User: The target is the Replication protein A 70 kDa DNA-binding subunit B/D first OB fold domain-containing protein from Panicoideae, possibly a single domain of it.

Target sequence: MGDILIPSLMVGDCSHSLCVRASRLWEFLDPQDDSRLLHTDLVLLDEEGNSIHAQIYPPLCQQFSALLDEGAVYNLKYFLVRKANRFYKPVENCNMISFTKWTTVEVVLQIPPAFPVCTYNLTPIEQLQARVDYNEYFTDVVGVVSVISHVSSLRTRGRQAEVMKRTVTISNARYHLHSYPAIHSCWVPHTRM

Starting minibinder: MAELFAVVTLNPRNPDFPVVADVNADELRIEFEEAAGVLTTSVFDADDRLLSEERARTENLRR

Computed backbone of the complex, before any changes:
């Protein structure tokens, strides 16, 4: 009847209710065809900071993408719990969620202040070398923003659309701090600011 | 106090990118390119090696 927490989910479950933040939201496009969306992915956080990967497959992507904003909190119902993918895991949960045509997403407006905003498995930039050849999990790297360029436009011969470009440089934080800040104070490139 | 910190996700969705033996992590350069409704985000190391590339339709980012 009430919401459950992510660790209580079991493979095959389809009738539970979760109260979760859509902490991360991204699309996976066909490498050979930028117009073809293969799936939409999320990281969901519950009120205790537990996380789980979720995926939405065509033809459901557009309808749910229109309802979901990164950083917002939702009551999520009628999703399917299945075994997490073997590789390219955004979180360490052995389970993941598949959206179904029955899945409902209702925005939660009154969010407790302690409800977690994000969770990352942070790697300081100076330790990145040790993660080479590691493809089971995403690597989240933290550093200091040292340069932000202007937005520039470029029109290439034979292209019908302008290319808008911006560059951001991130440097080793050891020059500036003895410790990294709380994650809530960091800029995230694909998160709305 | 004036320092801006960022978290960048290196997504190994393309196996060819995560297998880089000589990453120069003195700094990372993130390039954002938008064309034809698609935002491409690329991350390079200090030697211009491509570490990560993600693409997203911009209509989904602005909501």

All structures and binding outcomes here are computed, not measured. How does F5L+L10M in the binder compare with the start?

Model: Predicted binding is reduced, so the start remains the parent. Both positions lie in the binder's first strand, where F5 rests against target V144, L177, Y180, P181 and C186, and L10 against L128 and V141. The replacements are still hydrophobic, so shape may matter, but the variant has no reliable placement to show how.

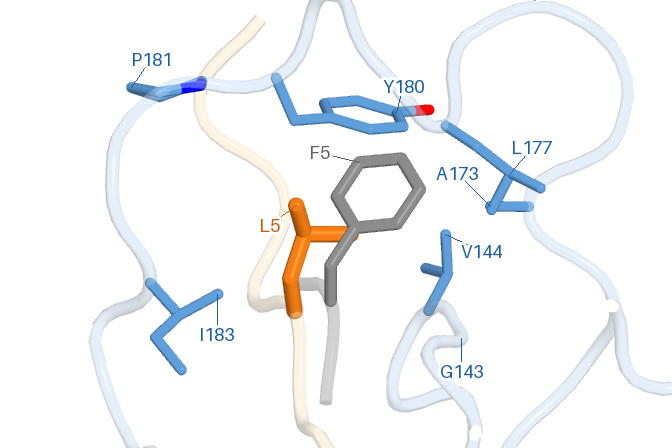
F5L near target V144, L177 and Y180, with the old side chain gray, the new one orange and target residues blue. These views use one predicted model apiece and draw its polar contacts as dashes; a bond that most other predictions lack is treated as absent in the text.

User: What does V23Y+R29S do?

Model: It scores below the parent. Binder loop residue V23 touches target V132 and hydrogen-bonds through its backbone to Q129, while R29, in the second strand, lies against target T167. One substitution adds bulk and the other removes reach, but the modelled complex is too uncertain to say which matters.

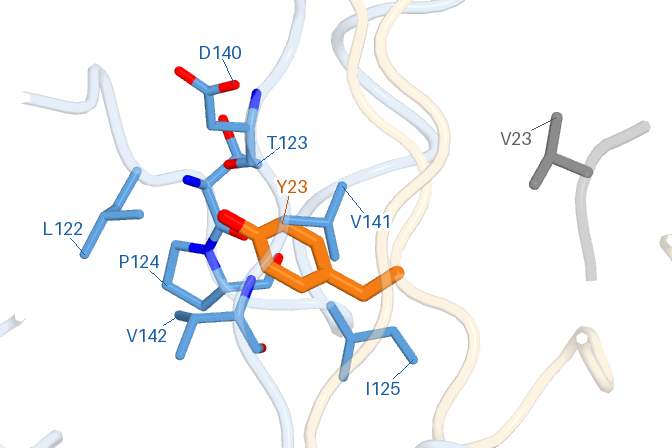
V23Y laid onto the parent's pose, with target L122, I125 and V141.

User: And F32E+E34L?

Model: The modelled interaction gets weaker. The parent's F32 and E34 pair backbone to backbone with target R166 and M164, and the F32 ring meets R166, V168, W187 and P189. No dependable pose emerges, though a carboxylate would plausibly suit that largely nonpolar patch poorly.

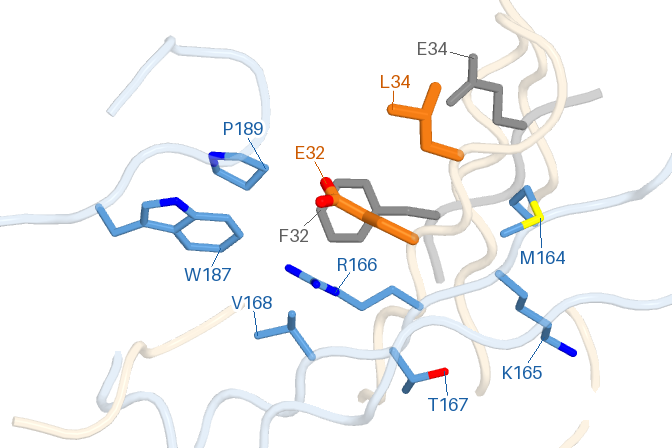
F32E+E34L laid onto the parent's pose, with target M164, R166, V168 and W187.

User: How does L10P+E27D fare?

Model: This variant ranks below the parent, and its placement is uncertain. Binder L10 makes a backbone hydrogen bond with target T139, and loop residue E27 touches target T169. Proline has no amide hydrogen and restricts the backbone, so it may disrupt the strand's end, although the shorter aspartate could also contribute.

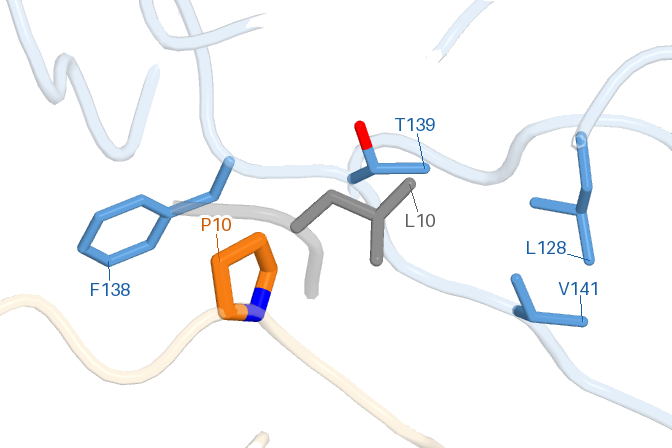
L10P with target L128, T139 and V141.

User: What about V7P+V23L?

Model: Predicted binding is reduced. Binder V7 sits mid-strand among target Y120, L122, V142, I183 and C186, with a backbone bond to W187. Valine favors strands and proline tends to break them, which is a likely cause. Without a trustworthy pose, an effect of the larger L23 near target V132 remains possible.

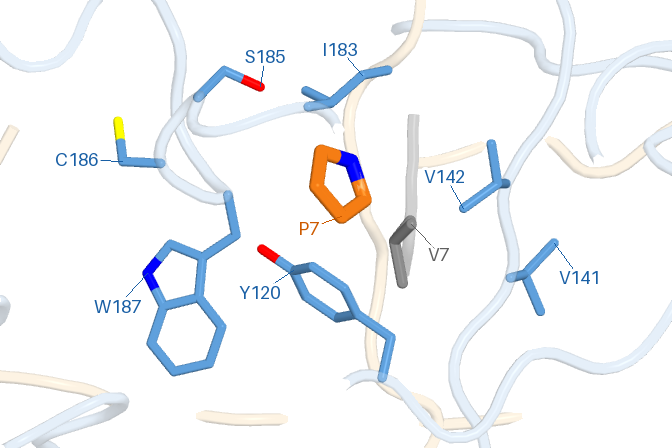
V7P with target Y120, V142, I183 and W187.

User: What happens with N11G+P12G?

Model: Predicted binding is essentially unchanged, and the parent stays. In the loop after the first strand, N11 touches target F138, and P12 touches Y88, N135 and F138. G11 only grazes the target and G12 makes no lasting contact. These side chains seem dispensable here, or gains elsewhere compensate, such as a salt bridge from binder R57 to target E27.

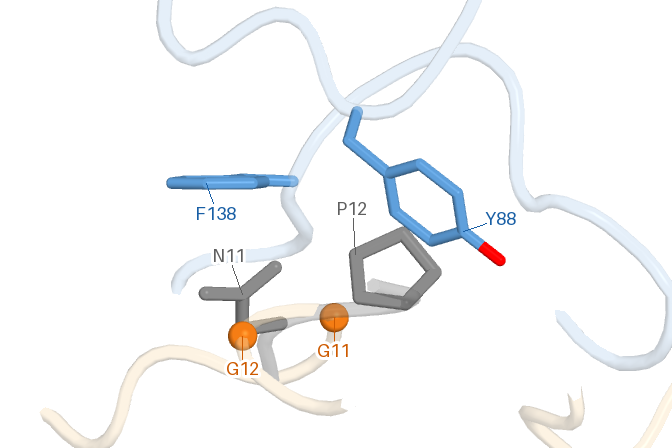
N11G+P12G near target Y88 and F138, with the parent laid onto the variant's pose.

User: And R13D+E33L?

Model: It scores below the parent. Binder R13 lies against target F28, and E33 against target V163. The substitutions reverse a loop charge and remove a strand charge, but the variant cannot be placed reliably, so contacts do not explain the decline.

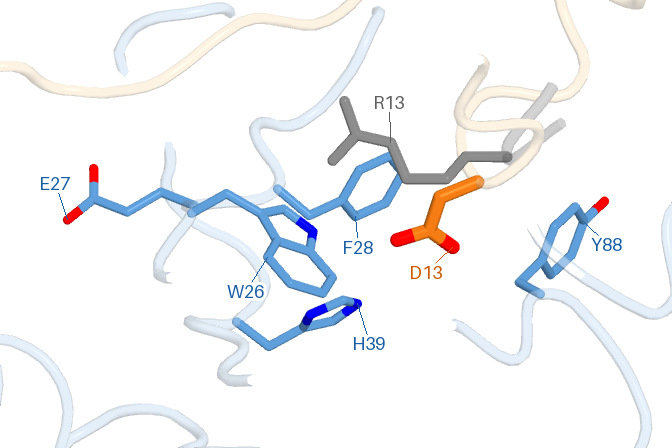
R13D with target W26, F28 and Y88.

User: What comes of V20L+R62P?

Model: The modelled interaction gets much stronger, and this variant becomes the parent. Binder V20 only brushes target V132 and D133, whereas L20 settles against L128, R131 and Y134. Leucine's extra reach plausibly lets this loop cover more nonpolar surface. Near the binder's end, R62 has no stable partner, but P62 meets target E70 and H190 and makes a backbone hydrogen bond to R192. Both positions gain contacts, so neither earns the credit alone.

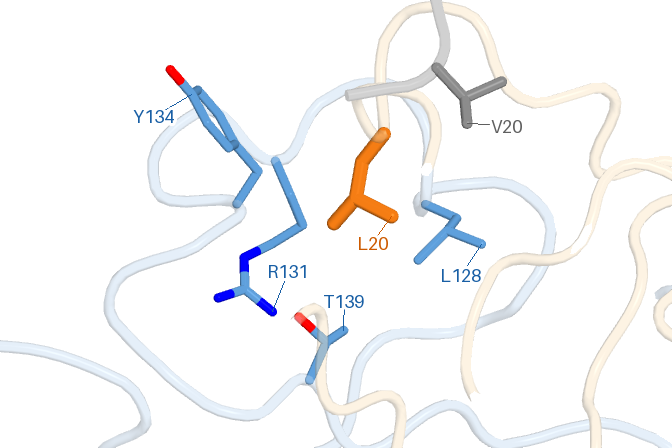
V20L near target L128, R131 and Y134, with the earlier binder laid onto the variant's pose.

User: On that parent, what does F5Q+V8I do?

Model: Predicted binding is greatly reduced. Binder F5 fits against target V144, Y175, Y180 and I183, while the polar Q5 hardly engages the surface. I8 keeps the backbone bond to target V141 but loses V8's contact with V188. Removing the ring from a hydrophobic patch is a likely cost, and binder L20 also loses target R131 and Y134.

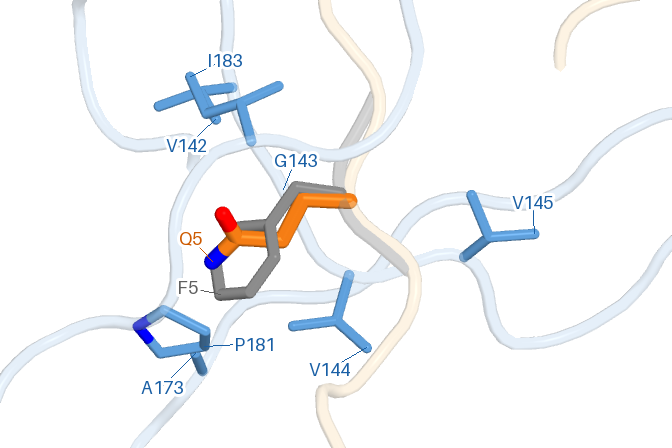
F5Q with target V144, V145 and I183.

User: How about L4D+I30T?

Model: This one scores far below the parent, with no credible pose. Binder L4 contacts target V145 and H184, and I30 contacts V168 and I170, each while pairing with a target strand. The variant puts smaller, more polar side chains at both sites, probably sacrificing hydrophobic burial, and aspartate is also a poor strand former.

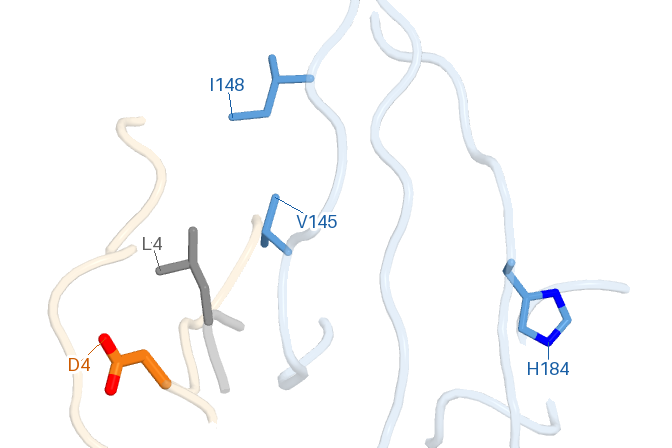
L4D with target V145, I148 and H184.

User: And V23S+E34L?

Model: The modelled interaction gets much weaker. Binder S23 loses the backbone hydrogen bond that V23 makes to target Q129, while L34 preserves the pairing with target M164. The first strand also loses contacts, including the V7 backbone bond to target C186. Serine may loosen the loop, but E34L appears in an earlier weaker variant too and may share the blame.

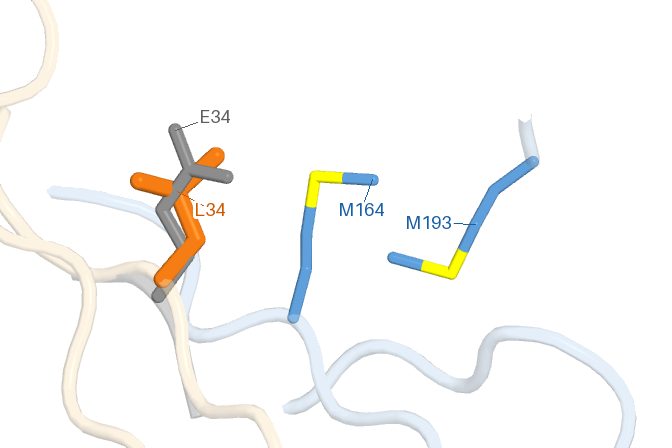
E34L with target M164 and M193.

User: What is the result of F5I+E31I?

Model: Predicted binding is reduced. Binder I5 retains target V144 and Y180 and adds L177, but lacks the ring's contacts with Y175 and I183. I31 rests on target K165, where E31 only skims R166 and T167. A branched aliphatic side chain may fill the position 5 site less well than phenylalanine, though the pair does not isolate that effect.

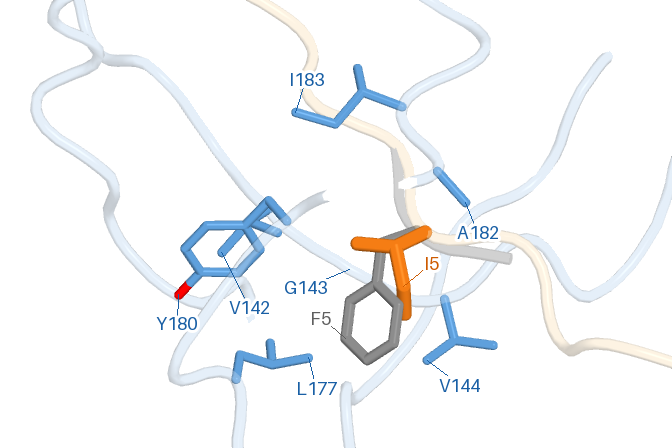
F5I with target V144, L177, Y180 and I183.

User: How does T9S+P12G compare?

Model: It falls below the parent. Binder S9 keeps the hydrogen bond to target D140 but, lacking threonine's methyl group, loses F138. G12 trades proline's contacts with target Y134 and N135 for a backbone bond to Y88. Since P12G is tolerated alongside N11G, the missing methyl is a reasonable suspect, although that comparison involves a different parent.

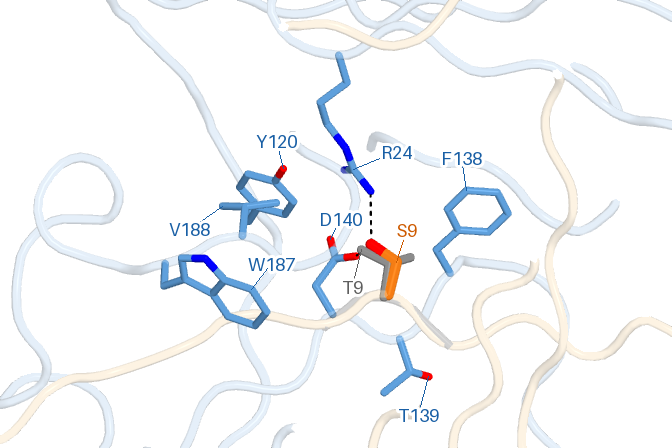
T9S with target F138 and D140.

User: What about V7P+L28I?

Model: Predicted binding is sharply reduced, and the model finds no convincing arrangement. The parent's V7 pairs with the target C186 backbone, while L28 pairs with I170 and nestles among I125, L128, V141 and I170. Both variants containing V7P decline, consistent with disrupted strand pairing, though isoleucine's different branching might add to the cost.

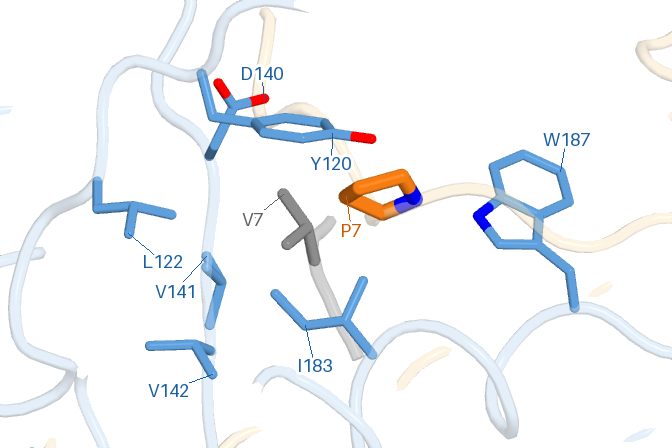
V7P with target Y120, L122, V142 and I183.

User: And F32L+E33I?

Model: Predicted binding is improved, making this the new parent. Binder L32 keeps the backbone bond to target R166 and the contacts with R166 and M193, exchanging V168, C186 and T191 for W187 and P189. I33 touches target V163 and K165 more lightly than E33 does. Elsewhere, binder F5 gains a backbone bond to target W187, and A6 gains contact with it. A smaller hydrophobe at position 32 may let this region settle better, but the two substitutions are not separated.

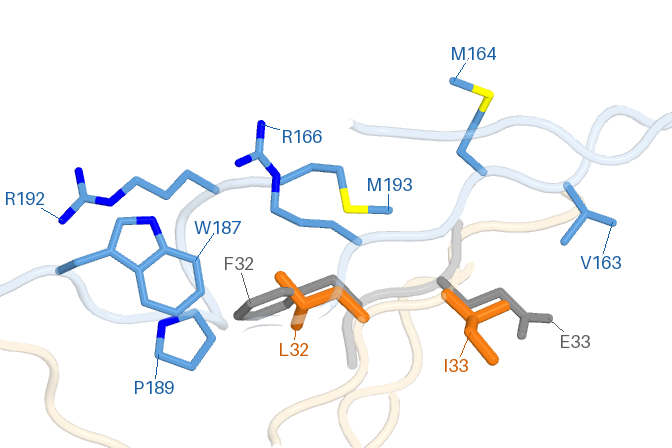
F32L+E33I with target V163, R166, W187, P189 and M193.

User: What does R13D+F17P do from there?

Model: The modelled interaction gets weaker. Binder D13 still touches target Y88 but loses R13's backbone bond to it and the contact with F28. P17 merely grazes target N135, whereas F17 makes a backbone hydrogen bond to Y134. Losing both loop attachments could explain the result.

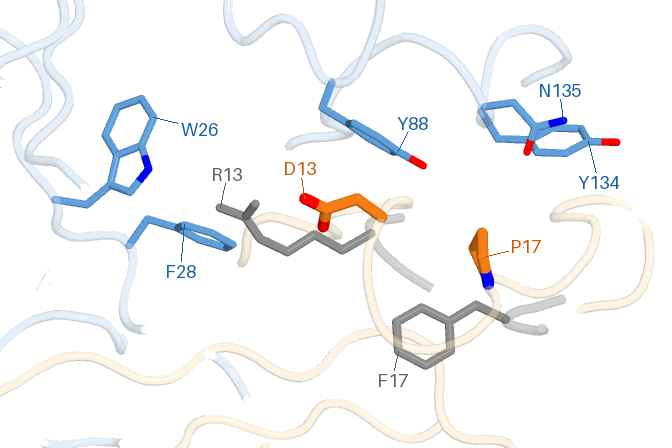
R13D+F17P with target F28, Y88, Y134 and N135.

User: And R13D+V19P?

Model: It scores above the parent and is carried forward. Binder D13 loses the backbone bond to target Y88 but touches both F28 and Y88. P19 gives up V19's contact with target Y134, which neighboring L20 picks up. Proline may hold the loop in a useful shape, though the contacts alone do not explain the gain. R13D also occurs in two weaker variants, so the accompanying substitution seems to matter.

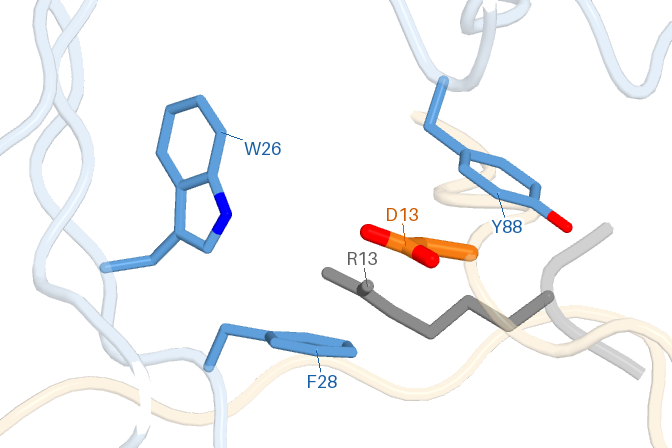
R13D with target W26, F28 and Y88.

User: Which design ranks highest overall?

Model: The one carrying R13D+V19P+V20L+F32L+E33I+R62P, which scores far above the start and has a confidently predicted interface.

Its sequence: MAELFAVVTLNPDNPDFPPLADVNADELRIELIEAAGVLTTSVFDADDRLLSEERARTENLPR

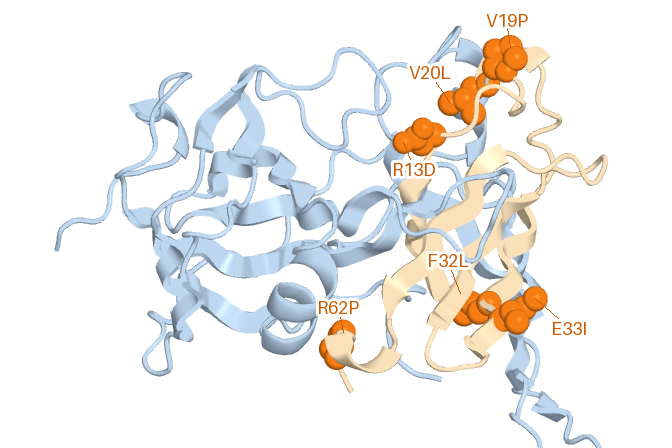
The whole complex, with the target pale blue, the binder pale orange and side chains that differ from the start as orange spheres.

User: What does this target want from a binder?

Model: The predictions favor two binder strands that pair with the target's backbone and cover the adjoining hydrophobic surface. Positions 4 to 10 run along target T139 to V145 and also bond to W187, while positions 28 to 34 follow target M164 to I170. Because substitutions come in pairs, individual preferences are inferences.

In the first strand, the favored side chains are hydrophobic L4 and L10, aromatic F5, strand-forming V7, and T9, which offers a hydroxyl to target D140 and a methyl to F138. The second strand does best with nonpolar L28, I30 and L32, the latter alongside I33. In the loops, the predictions favor L20 reaching target L128, R131 and Y134, V23 holding its backbone near target Q129, and prolines at 19 and 62.

They disfavor proline within the first strand, and polar or charged replacements at binder positions 4, 5, 30 and 32. Every variant that replaces F5 or V23 scores below its parent, even when the replacement is hydrophobic, so both are best kept.